Designing a nanobody against ribosomal protein S30

The target is 30S ribosomal protein S30 from an unclassified Colwellia.

Target sequence: MKIDIQNTLVDYDPTLEADIQRRLMLAFSNVKSHISSVTIILTNVLSRTAQHTKHCSLIITLKQFSEILIEDSQVDIYSAIDRTIQKATRLIYRKTSSQANTR

Starting nanobody, numbered sequentially along the chain: QVQLQESGGGLVQAGGSLRLSCAASGRTRFIKVLGWFRQAPGKEREFVAAISRSSGSTKYVDSVKGRFTISRDNSKNTVYLEMNSLKPEDTAVYYCGASLLDLPQAANINAYPYWGQGTQVTVSS

Co-folded model of the target and the binder:
């Protein structure tokens, strides 16, 4: 499983990228055989009103299904990442559990 | 990769009209919103209008409501901005943006990872 991190945040932190890689590896451990690659895109959402939100997008290339994109926006970047990963894990599990589509 | 190509800018007198186009190409499947932003000399880039590719829902900045209309042609991956009753304060470079977020986040400039080169609109008095 190849991980690609696209970090466009204003406050770049090298520790953040290592932490993202660890979180992705742990979260996808049970579905790793179905995943070719994961791309995570971090966007800093700035407002003229000083309201700051962080956005996380996951683009996941699956071996047997169409590529998927999962995203979430939170005030805190780690919250955005965690929720995006949680959503992605649920979606991948449903797609790769062919029992859901068996007739 | 998404590429955005703006066209239709130019010089027009106050009260006049222009139609901007933005053609999207490349990996457009994950784009949820196409939008227009503008940047006047010495100012920050600011939101103008956006349209959802899936729902067709639109959003406008208050200063252009009733004067500007955003529309789409999904078969051509193209978005349009019809600008009527133009004023000198509408003078700016107009940028097309593409976002992976749907409305209501389409008005946030930092939600747009993809941008065109811009097209100049100049409104003379």
């Amino acid at each position: 499983m190849k991980i690609d991190i696209q970090n466009t945040l204003v406050d770049y932190d090298p520790t953040l990228e290592a932490d993202i890689q660890r979180r992705l590896m742990l979260a996808f451990s049970n579905v790793k055989s179905h995943i070719s690659s994961v791309t995570i895109i971090l966007t800093n959402v700035l407002s003229r009103t000083a309201q700051h939100t962080k956005h996380c997008s996951l683009i996941i290339t699956l071996k047997q299904f169409s590529e998927i994109l999962i995203e979430d926006s939170q005030v805190d970047i780690y919250s955005a990442i965690d929720r995006t990963i949680q959503k992605a894990t649920r979606l991948i599990y449903r797609k790769t559990s062919s029992q859901a589509n068996t007739r | 990769q998404v590429q955005l190509q703006e066209s239709g800018g130019g010089l027009v007198q106050a009260g006049g009209s222009l139609r901007l186009s933005c053609a999207a190409s490349g990996r457009t499947r994950f784009i949820k919103v196409l939008g227009w932003f503008r940047q006047a000399p010495g100012k920050e880039r600011e939101f103008v209008a956006a349209i959802s590719r899936s729902s067709g829902s639109t959003k406008y900045v208050d200063s252009v409501k009733g004067r500007f209309t955003i529309s789409r042609d999904n078969s051509k991956n193209t978005v349009y901005l019809e600008m009527n009753s133009l004023k000198p304060e509408d003078t700016a470079v107009y940028y097309c943006g593409a976002s992976l977020l749907d409305l209501p986040q389409a008005a946030n400039i930092n939600a747009y990872p993809y941008w065109g080169q811009g097209t100049q609109v100049t409104v003379s008095s």

All structures here are computed, and their effects on binding are predictions that no experiment has tested.

Q: What does L100→K + N110→T, both in the nanobody's CDR3, do to the starting design?

A: Predicted affinity falls, so the starting design remains the baseline. Neither version can be placed reliably on the target, which leaves no contacts to explain the difference.

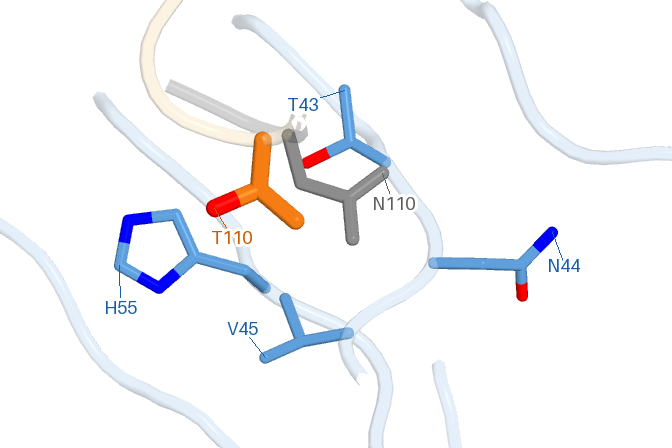
N110→T near target T43, N44, V45 and H55, with the old binder laid onto the new pose (old side chain gray, new one orange, target residues blue). Dashes in these pictures mark polar contacts in a single prediction; the text follows the consensus of the predictions, so the two can differ.

Q: What if N110→T is paired with a CDR1 mutation, as K32→L + N110→T?

A: Predicted binding is stronger, and this variant becomes the baseline. The nanobody now takes a defined position, with T110 hydrogen-bonding to the backbone of target N44. Its L32 makes no lasting target contact, though either mutation could contribute to the gain.

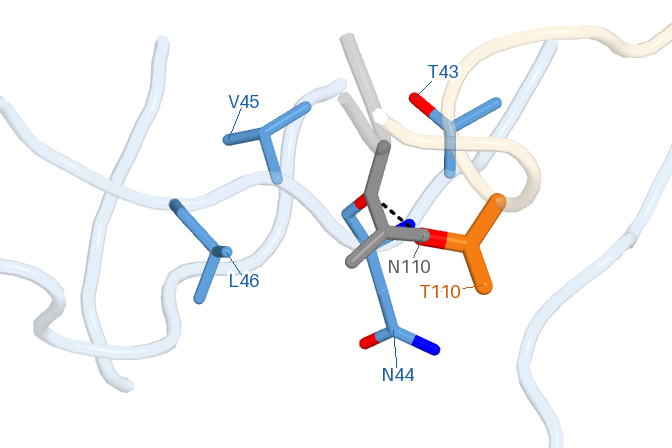
N110→T beside target T43, N44, V45 and L46.

Q: How does R27→Y + L101→T fare?

A: It is a far poorer predicted binder, with no reliable placement. In the baseline, R27 in CDR1 forms a salt bridge with target E67, hydrogen-bonds to target T39 and T61, and rests on target I59. Binder L101 lies against target V45 and H55. Tyrosine lacks the positive charge and threonine offers less nonpolar surface, so both may hurt.

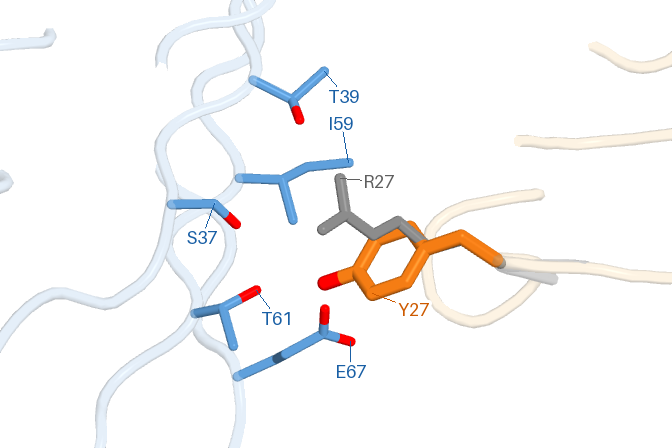
R27→Y laid onto the earlier pose, near target T39, I59, T61 and E67.

Q: What comes of F30→K + T110→V?

A: Predicted affinity falls steeply, and the binding mode becomes uncertain. The binder's F30 ring, in CDR1, covers target I59, E67, I68 and L69, a mostly hydrophobic patch that probably suits lysine poorly. Valine resembles T110 in shape but has no hydroxyl, which may cost the bond to the target's N44 backbone.

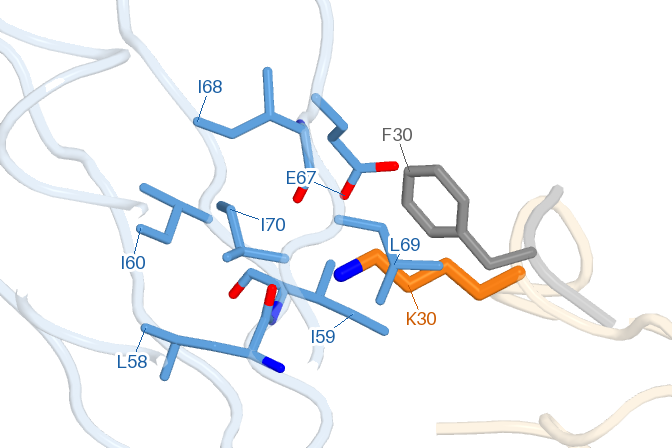
F30→K laid onto the earlier pose, near target I59, E67, I68 and L69.

Q: What is the effect of R27→W + Q105→I?

A: The pair is predicted to diminish binding greatly, and no dependable complex emerges. Tryptophan cannot replace arginine's salt bridge to target E67. In CDR3, Q105 leans on target V45 and hydrogen-bonds to the backbone of target L46, whereas an isoleucine side chain could offer only packing.

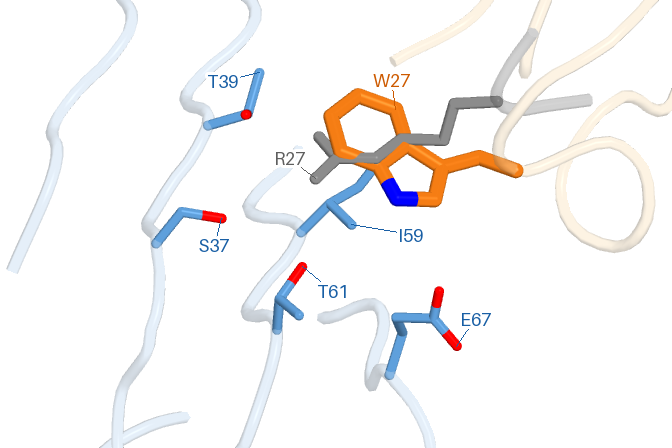
R27→W with target S37, T39, I59, T61 and E67.

Q: And A111→G + Y114→N, toward the end of CDR3?

A: Predicted binding is much weaker, with the nanobody's position unresolved. Its A111 only grazes target T43 and N44, but glycine may loosen the loop. Its Y114 both rests against and hydrogen-bonds to target Q6, which the shorter asparagine may not reach.

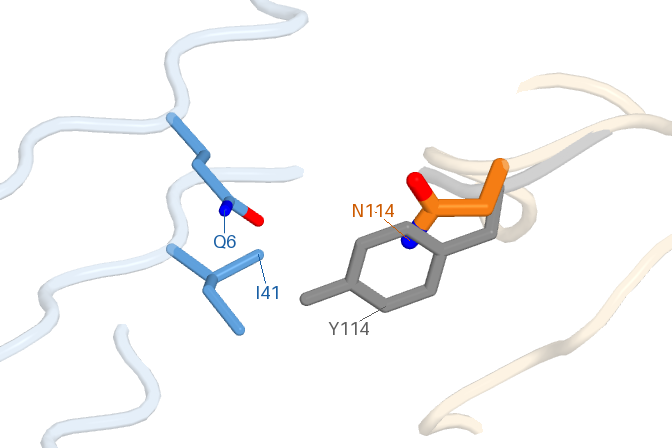
Y114→N laid onto the earlier pose, near target Q6 and I41.

Q: What happens with L100→M + Y114→L?

A: Predicted affinity falls sharply, and the variant finds no convincing fit. Binder L100 sits against target I41, where a more flexible methionine may settle less well. Leucine at 114 gives up both the ring and the hydroxyl available to target Q6.

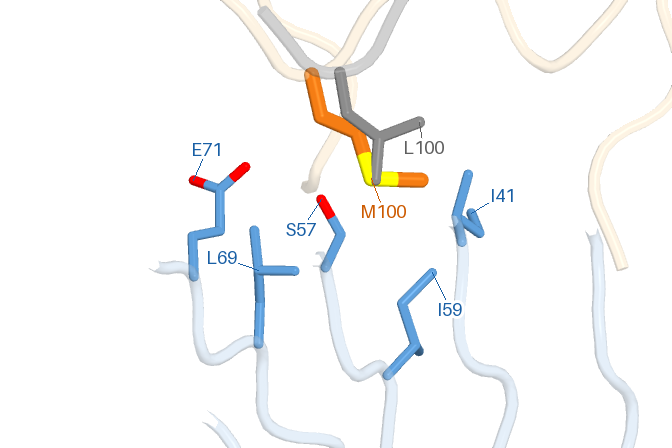
L100→M among target I41, S57, I59, L69 and E71.

Q: How does F30→W + L101→V compare with the baseline?

A: It is a far better predicted binder, and both mutations are carried forward. Binder W30 keeps the hydrophobic contacts with target I59, I68 and L69 and adds a hydrogen bond to target E67. The smaller V101 still reaches target V45 and H55. Tryptophan's broad ring and NH donor are a plausible source of the gain, but neither mutation is tested alone.

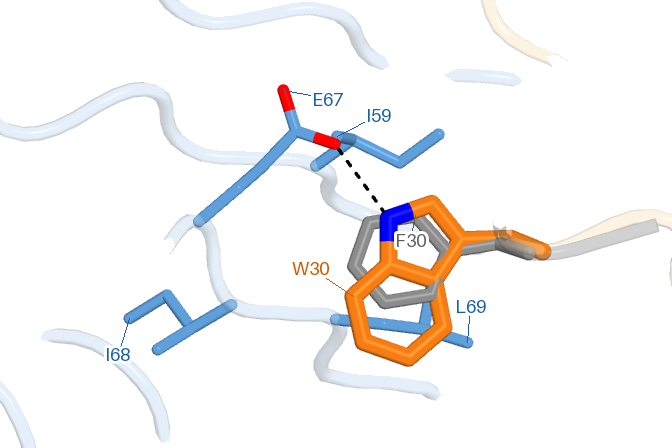
F30→W with target I59, E67, I68 and L69.

Q: What does P104→W + N108→D do in CDR3?

A: Predicted binding is far weaker, and the placement is no longer trustworthy. Binder P104 has no consistent target contact, and N108 only brushes target N44, V45 and L46, so the contacts explain little. A new negative charge near the target's backbone carbonyls, or an altered loop shape, might be responsible.

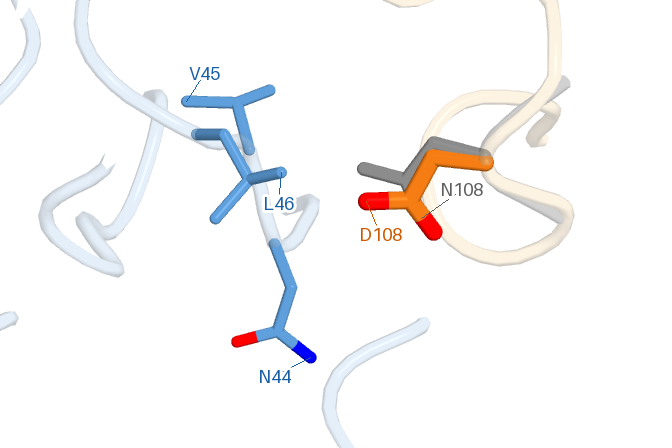
N108→D beside target N44, V45 and L46.

Q: What about P104→W + P113→I?

A: Predicted affinity falls a long way. Binder W104 now lies along target L46, S47 and R48, and I113 meets target I41 and T43 as proline does. Elsewhere, binder W30 and T110 gain packing against target E67 and N44 respectively, while binder V101 and Y114 lose theirs against target V45 and Q6. Removing both prolines may shift CDR3 at a cost the new contacts cannot repay.

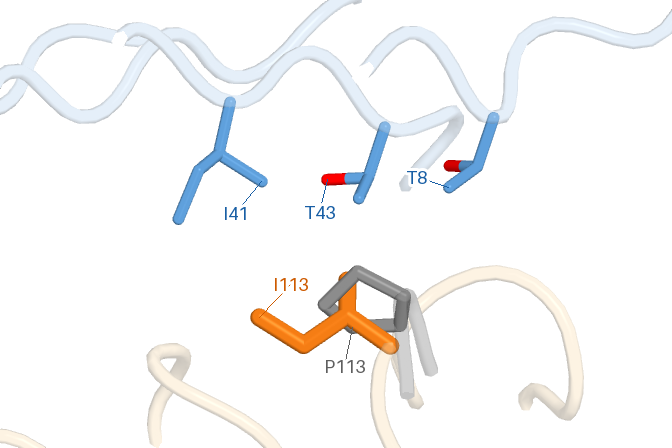
P113→I near target T8, I41 and T43.

Q: How does the design respond to V33→I + Q105→D?

A: The variant is a much poorer predicted binder and has no clear binding mode. Binder V33 makes no stable target contact, so any effect there is probably indirect. Aspartate is shorter than Q105 and lacks its amide donor, which may break the bond to the backbone of target L46.

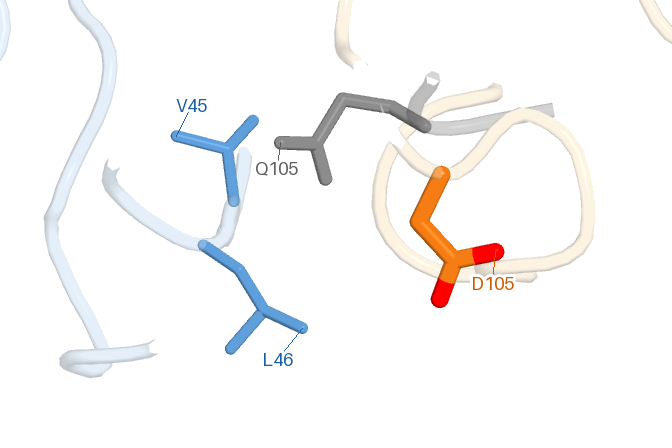
Q105→D laid onto the earlier pose, near target V45 and L46.

Q: What follows from L32→K + P104→W?

A: Predicted affinity rises, making this the new baseline. The restored K32 forms a salt bridge with target E71, and W104 rests on target R48, where neither replaced residue had a steady partner. Binder T110 also gains packing against target N44. The credit cannot be divided, but W104 is evidently tolerated here, which casts suspicion on its earlier partners, N108→D and P113→I.

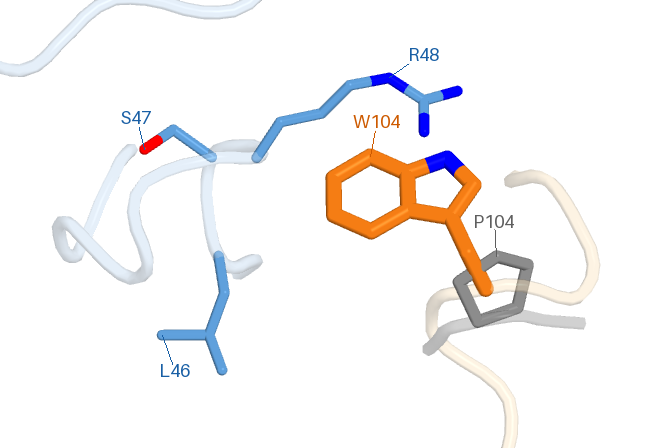
P104→W beside target L46, S47 and R48.

Q: What results from W30→V + L100→Y?

A: Predicted binding is much weaker, and the complex is poorly defined. Valine is probably too small to cover target I59, I68 and L69, and its side chain cannot hydrogen-bond to target E67. Tyrosine may also crowd the spot where binder L100 meets target I41.

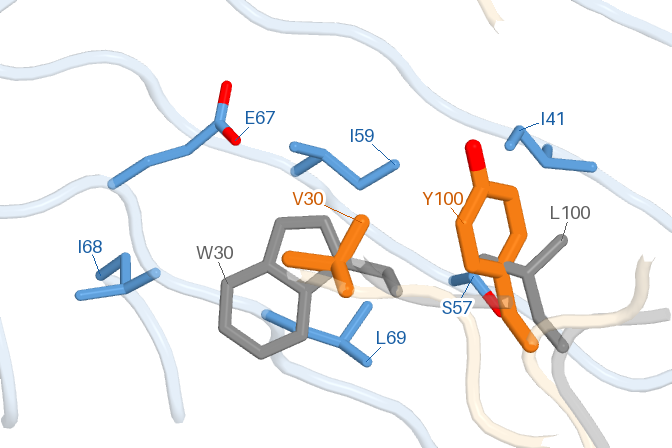
W30→V + L100→Y with target I41, S57, I59, E67, I68 and L69.

Q: How does L100→F + Y114→S turn out?

A: It is predicted to diminish binding substantially. Binder F100 keeps contact with target I41 and extends to target I59, but S114 loses tyrosine's hold on target Q6. That loss may outweigh any benefit of the larger ring at 100.

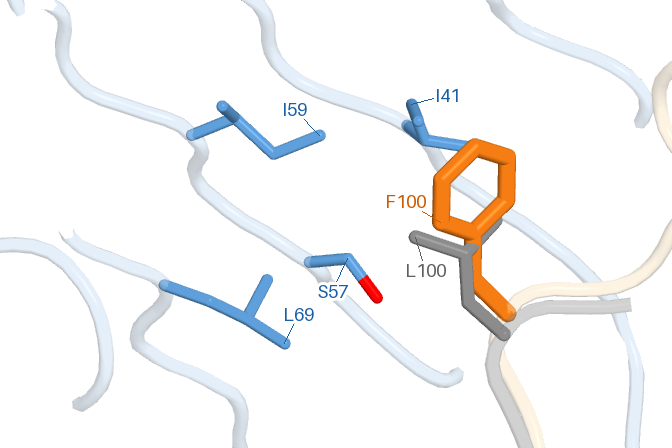
L100→F among target I41, S57, I59 and L69.

Q: What is the outcome of R29→S + N108→D?

A: Predicted affinity falls heavily, and the nanobody cannot be placed with confidence. Its R29 only skims target S66 and E67, whereas N108 in this baseline hydrogen-bonds to the backbone of target N44. Aspartate lacks asparagine's side-chain donor, a possible weakness in both variants that carry it.

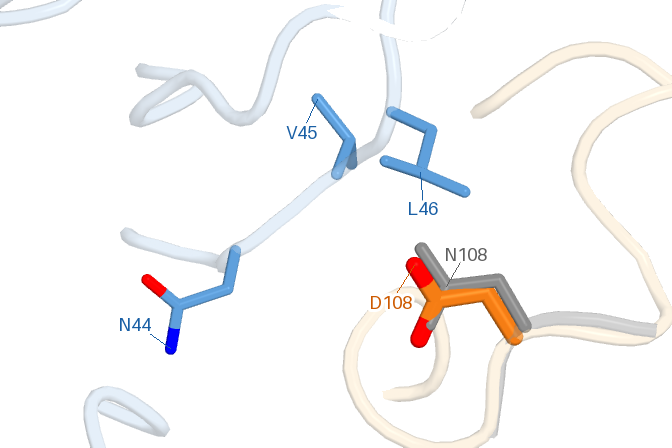
N108→D with target N44, V45 and L46.

Q: What do the acidic mutations L100→E + T110→D do?

A: They make a far poorer predicted binder with no settled position, so the baseline stands. Glutamate puts a charge where leucine meets the nonpolar target I41. Aspartate replaces the threonine that touches target N44 and bonds to its backbone. Either charge is likely to be costly to bury.

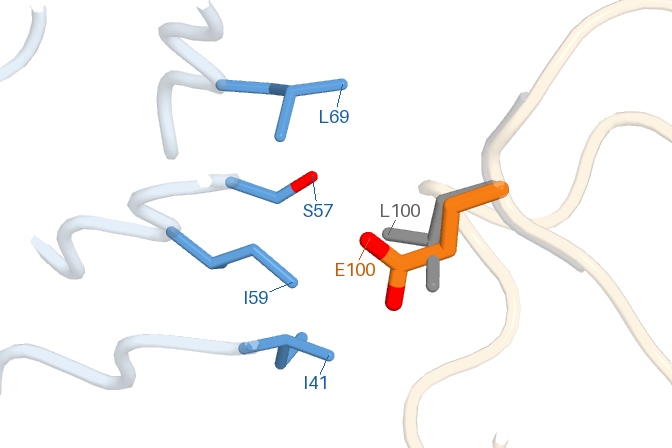
L100→E laid onto the earlier pose, near target I41, S57, I59 and L69.

The best design overall carries F30→W + L101→V + P104→W + N110→T, with position 32 back at its original lysine. Its predicted binding is far stronger than the starting design's, although the modeled interface is only moderately certain.

Final sequence: QVQLQESGGGLVQAGGSLRLSCAASGRTRWIKVLGWFRQAPGKEREFVAAISRSSGSTKYVDSVKGRFTISRDNSKNTVYLEMNSLKPEDTAVYYCGASLVDLWQAANITAYPYWGQGTQVTVSS

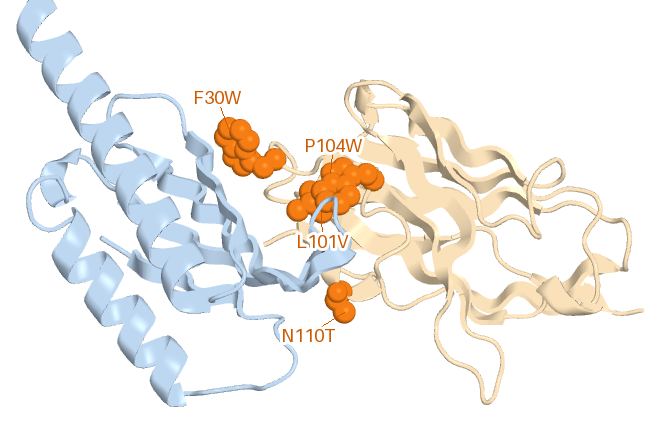
The whole final complex, with the target pale blue, the binder pale orange and the side chains that differ from the start as orange spheres.

In CDR1, the predictions favor a large aromatic at 30, preferably tryptophan, over target I59, I68 and L69. Positive charges flank it, with binder R27 pairing with target E67 and binder K32 with target E71. The framework's Q1 adds a hydrogen bond to target T39.

In CDR3, they favor nonpolar packing: L100 on target I41, V101 on target V45 and H55, W104 on target R48, and P113 on target I41 and T43. The binder's neutral polar Q105, N108 and T110 bond to the target backbone at L46 and N44, and its Y114 holds target Q6.

Because the mutations come in pairs, individual blame is inferred. The predictions nonetheless argue against a charge at binder position 100, aspartate at 105, 108 or 110, a small or charged residue at 30, and giving up the binder's R27, P113 or Y114.